Researcher: How does a small protein grip a site where aromatic rings and strand backbone lie among charges of both signs? The target is a DUF402 domain-containing protein from Bacilli: MAEWDISSIQSFDKVIERKIRYDSTIVDHNCLLLEADSQSIVLFHKVATTFTMVAEQNKLTIPEGSYTVAYYWRDQPFNLYIWRDENENYLGAYFNIVKNTGFKDNVLFFEDLIIDVVIFPNGEYFILDEDELPQPLAIMENGFVLQSLNTLIEKIDSFLPQLIHNANMNFQHKEIIPLVNTKRFIGKN

The starting design is a 64-residue minibinder: MEVLISFRRRRNPFDAGDYDELLEAEVDVADLGEAAAAGQELLDRYGLSGLDVVIEPSPRARRR

Modeller: It has to bury surface without leaving polar groups cut off from both water and a partner. All structures and binding outcomes here come from prediction, not measurement.

Researcher: Call the best design so far the baseline, with every change made to the binder. Does Arg45→Tyr compromise binding relative to the start?

Modeller: Yes, it compromises predicted binding. A flexible cation in the first helix becomes a neutral ring, but neither design is placed reliably on the target, so contacts can't say why.

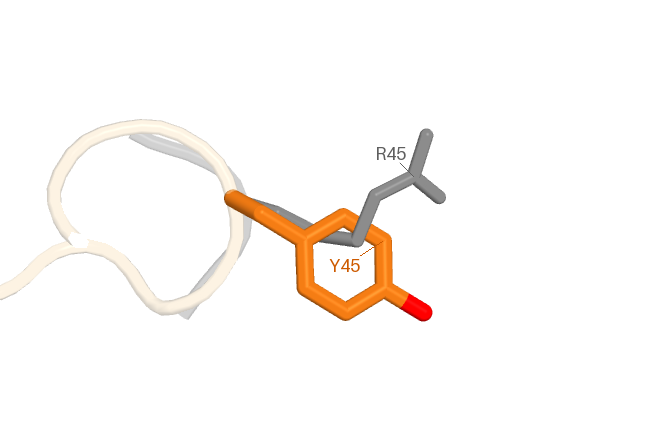
Arg45→Tyr, with the old binder overlaid on the new pose, the old side chain gray and the new orange; target residues, blue elsewhere, are too distant to draw. These views use one predicted model apiece and draw its polar contacts as dashes; only those that persist from model to model count as bonds in the text.

Researcher: Should Ser49→Lys be avoided?

Modeller: Yes, computed binding drops. This loop position gains length and positive charge, with no dependable binding geometry before or after.

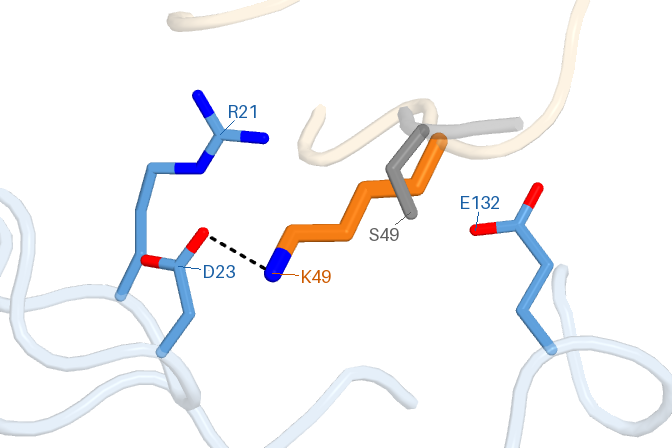
Ser49→Lys with target Arg21, Asp23 and Glu132.

Researcher: Will Tyr46→Phe/Ser49→Lys let the binder engage the target more strongly?

Modeller: No, about as strongly in the prediction, so the baseline stays. Since the lysine alone does worse, removing the hydroxyl at helix position 46 may offset its cost, though the placement remains uncertain.

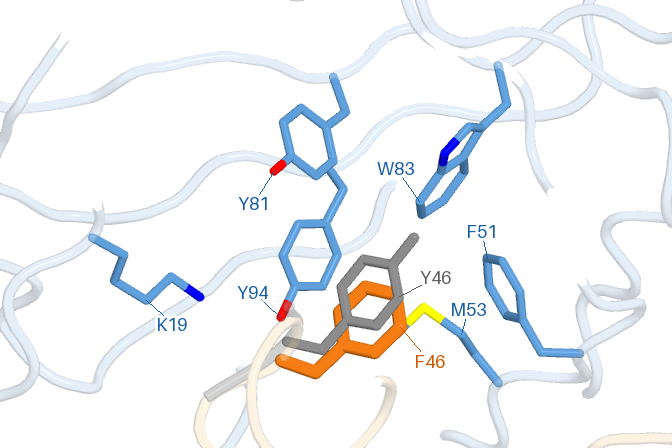
Tyr46→Phe with target Lys19, Phe51, Met53, Tyr81, Trp83 and Tyr94.

Researcher: Could Glu41→Trp give the binder a tighter hold?

Modeller: No, a looser hold is expected. Trading an acid in the helix for a large ring still leaves the binder without a settled position.

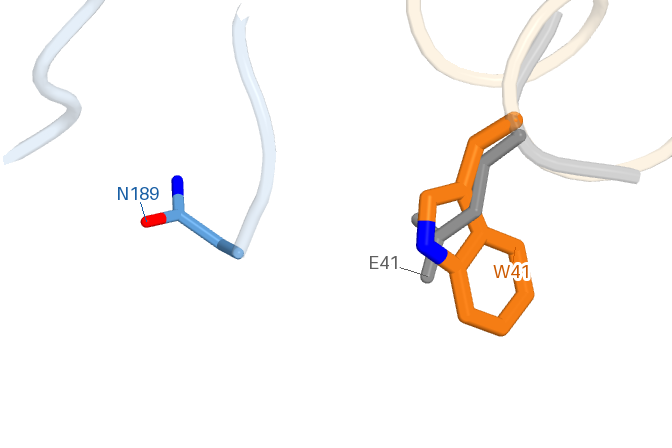
Glu41→Trp with target Asn189, the old binder overlaid on the new pose.

Researcher: Is the Glu26→Leu candidate better, worse or the same as the baseline?

Modeller: About the same, as modelled, and it isn't kept. Making this loop residue hydrophobic brings no trustworthy interface into view.

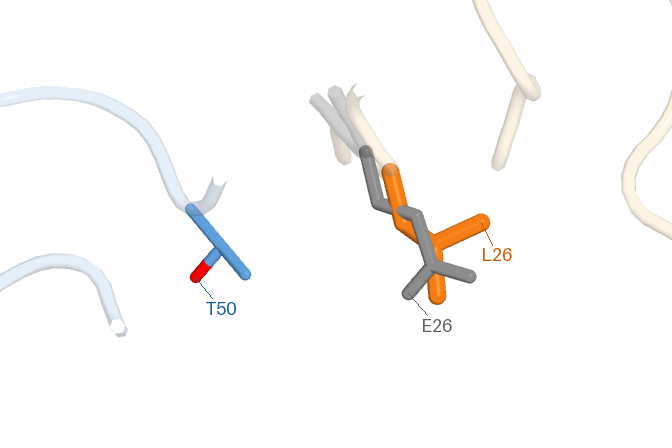
Glu26→Leu with target Thr50.

Researcher: Does Tyr46→Thr compromise binding?

Modeller: Yes, it is predicted to. Threonine is smaller and its branching suits helices poorly, which may matter, but there are no reliable contacts to compare.

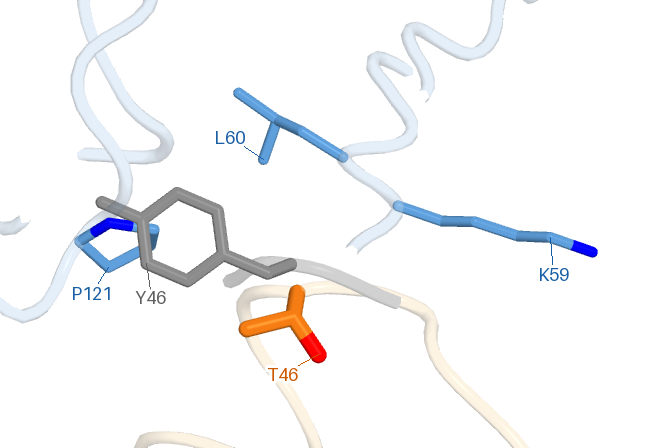
Tyr46→Thr with target Lys59, Leu60 and Pro121, the old binder overlaid on the new pose.

Researcher: Should Glu21→Val be avoided?

Modeller: No, it boosts predicted binding and becomes the baseline. The binder now takes a definite position, with Val21 in its second strand just grazing target Val54. So slight a contact hardly explains the gain. Valine's preference for strands, or the removal of a charge, may contribute.

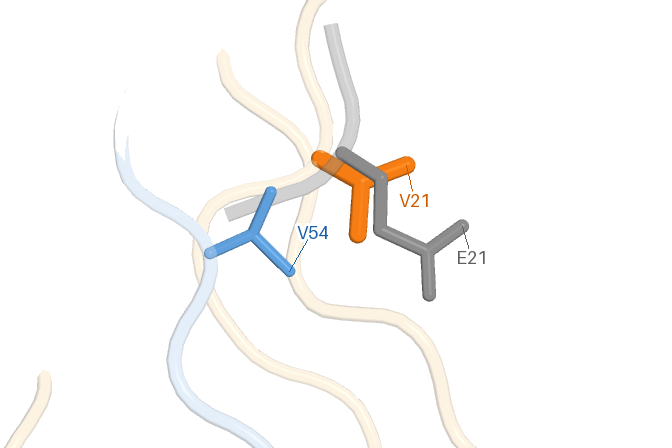
Glu21→Val with target Val54.

Researcher: Will Val27→Pro/Ser49→Pro let the binder engage more strongly?

Modeller: Yes, more strongly by the computation, and both loop changes carry forward. Binder Ser49 only brushes target Arg21, Asp23 and Glu132, whereas Pro49 rests against that arginine. Binder position 27 skims target Thr49 either way.

Elsewhere, binder Leu42 gains contact with target Thr49, while binder Glu24 loses its packing against target Thr52. Salt bridges from binder Arg9 and Arg45 to target Asp129 and Glu17, respectively, also go. The prolines may stiffen their loops usefully, but neither can take the credit alone.

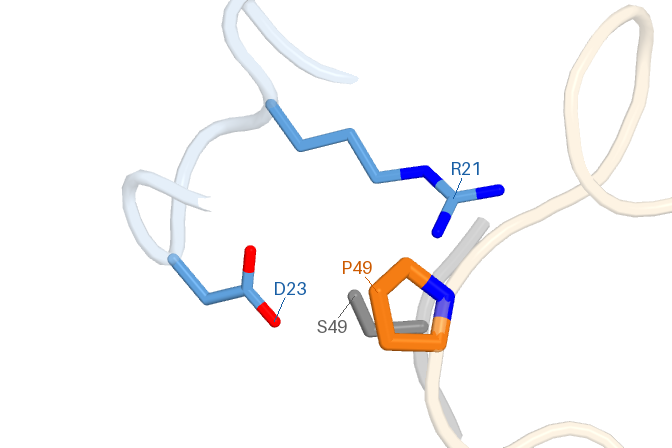
Ser49→Pro with target Arg21 and Asp23.

Researcher: Could Arg9→Tyr tighten the hold?

Modeller: No, the predicted hold is far looser. Arg9, in the binder's first strand, lies against target Asp131 and Glu132 and forms salt bridges with both. With tyrosine, the binder has no clear placement. That acidic patch probably needs a positive partner.

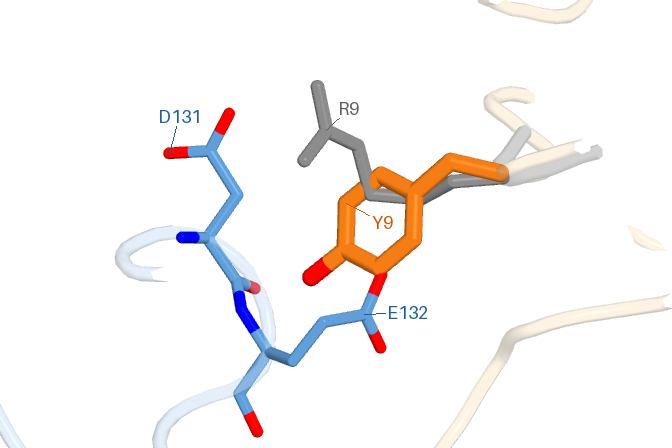
Arg9→Tyr overlaid on the baseline pose, with target Asp131 and Glu132.

Researcher: Is Gly50→Ser better, worse or the same for binding?

Modeller: Better, as computed, so it joins the baseline. The loop glycine has no consistent contact, while serine hydrogen-bonds to target Glu132. Binder Arg9 loses its salt bridge to that glutamate, and binder Leu42 its packing against target Thr49. The new bond, perhaps with a less flexible loop, seems to outweigh those losses.

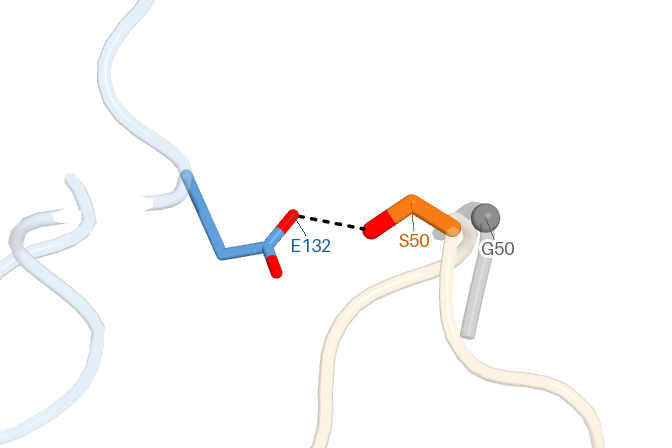
Gly50→Ser with target Glu132.

Researcher: Does Pro27→Ser compromise binding?

Modeller: No, it roughly matches the baseline in prediction, and proline stays. In this baseline the proline sits against target Thr49, which serine only grazes, and the change also costs binder Arg9 its packing against target Glu132. In return, binder Glu26 gains a backbone hydrogen bond with target Thr50, binder Leu42 meets target Thr49, and binder Tyr46 hydrogen-bonds to target Trp83. The trades appear to cancel.

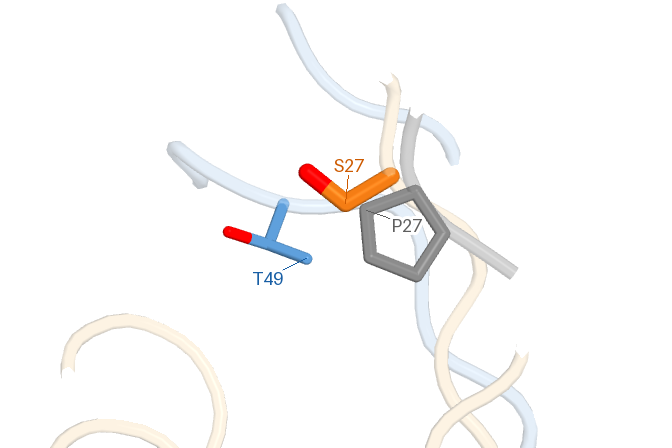
Pro27→Ser with target Thr49.

Researcher: Should Glu41→Val/Tyr46→Met be avoided?

Modeller: Yes, expected binding drops sharply, and the placement becomes unreliable. In the baseline helix, Glu41 only brushes target His29 and Ala48, but Tyr46 nestles among target Phe51, Met53, Tyr81, Trp83 and Tyr94. Losing a ring from that largely aromatic pocket is the likelier cause, although neither change is seen alone.

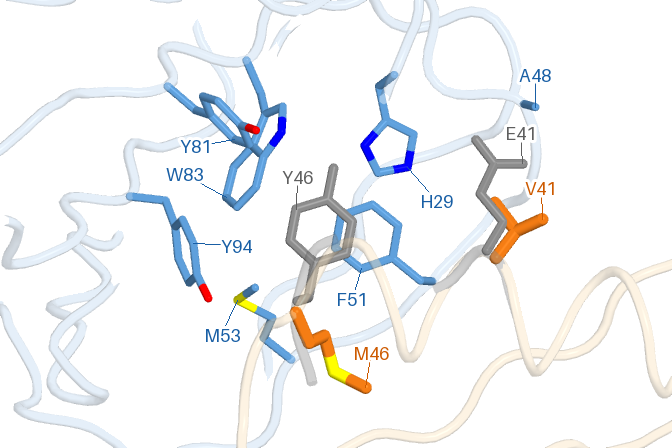
Glu41→Val/Tyr46→Met overlaid on the baseline pose, with target His29, Ala48, Phe51, Met53, Tyr81, Trp83 and Tyr94.

Researcher: Will Leu23→Lys let the binder engage more strongly?

Modeller: No, far less strongly, as modelled. Leu23 reaches from the binder's second strand onto target Phe51 and Met53, and with lysine no convincing arrangement remains. A charge against those nonpolar side chains would presumably give up water without gaining a partner.

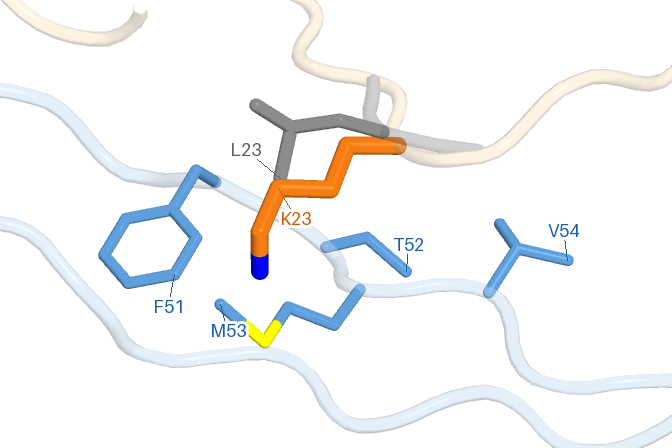
Leu23→Lys overlaid on the baseline pose, with target Phe51, Thr52, Met53 and Val54.

Researcher: Could Leu42→Met/Leu48→Val give a tighter hold?

Modeller: No, the computed hold is looser. Methionine in the helix keeps leucine's contact with target Phe51. In the loop, binder Leu48 touches target Ile114, Asp129 and Glu132, while the shorter valine misses Ile114. Binder Leu23 also loses target Phe51, and binder Glu24 its salt bridge to target Lys59, though binder Glu26 gains a backbone hydrogen bond with target Thr50. Reduced nonpolar packing may explain the decline, but the blame can't be divided between the changes.

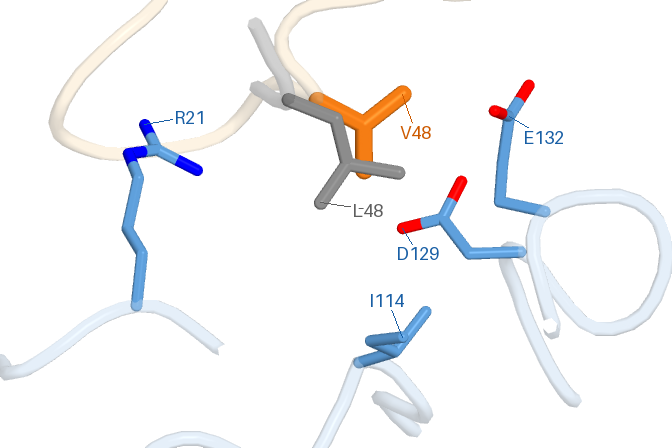
Leu48→Val with target Arg21, Ile114, Asp129 and Glu132.

Researcher: Is the Leu22→Val candidate better, worse or the same as the baseline?

Modeller: Better in predicted binding, and it is kept. Either residue, in the binder's second strand, makes a backbone-to-backbone hydrogen bond with target Val54, so valine may help by favoring the extended shape that this pairing needs. Binder Arg9 also regains its salt bridge to target Asp129.

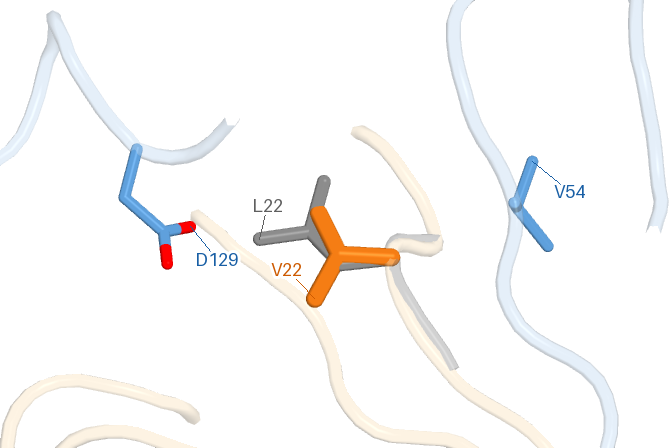
Leu22→Val with target Val54 and Asp129.

Researcher: Which candidate ranks highest overall?

Modeller: The one carrying Glu21→Val/Leu22→Val/Val27→Pro/Ser49→Pro/Gly50→Ser, which is predicted to bind far better than the start and has a confidently modelled interface. Its sequence is: MEVLISFRRRRNPFDAGDYDVVLEAEPDVADLGEAAAAGQELLDRYGLPSLDVVIEPSPRARRR

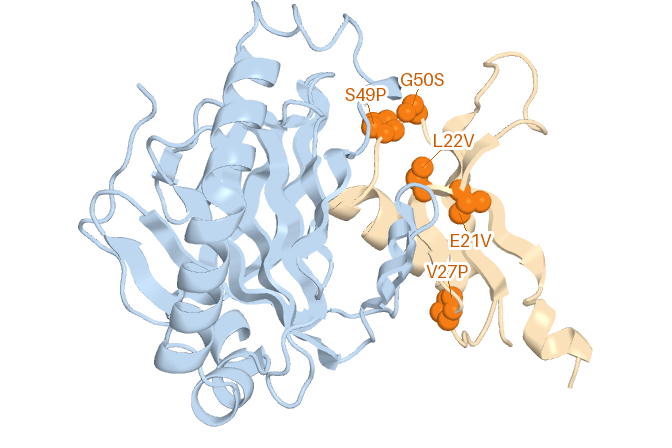
The final complex, with the target pale blue, the binder pale orange and side chains that differ from the start as orange spheres.

Researcher: What does this target want from a binder?

Modeller: The predictions favor a strand that pairs with the target's backbone, binder Val22 with target Val54 and binder Glu24 with target Thr52. That glutamate also forms a salt bridge to target Lys59, and valine suits binder positions 21 and 22. Alongside, they favor a nonpolar core: binder Leu23 and Leu42 against target Phe51, and an aromatic ring at binder position 46 in the pocket that includes target Tyr81, Trp83 and Tyr94.

The binder's helix adds hydrogen bonds, from the backbone of Leu43 and Asp44 to target Arg21 and from Arg45 to target His45 and Tyr81. At the acidic patch of target Asp129, Asp131 and Glu132, the favored binder offers a cation at position 9, leucine at 48 and a small hydrogen-bond donor at 50, with Pro49 against target Arg21 nearby. Binder position 27 accepts proline or serine.

Above all, the predictions argue against replacing binder Arg9 with a neutral ring, putting a charge at position 23 and, probably, removing the ring at position 46.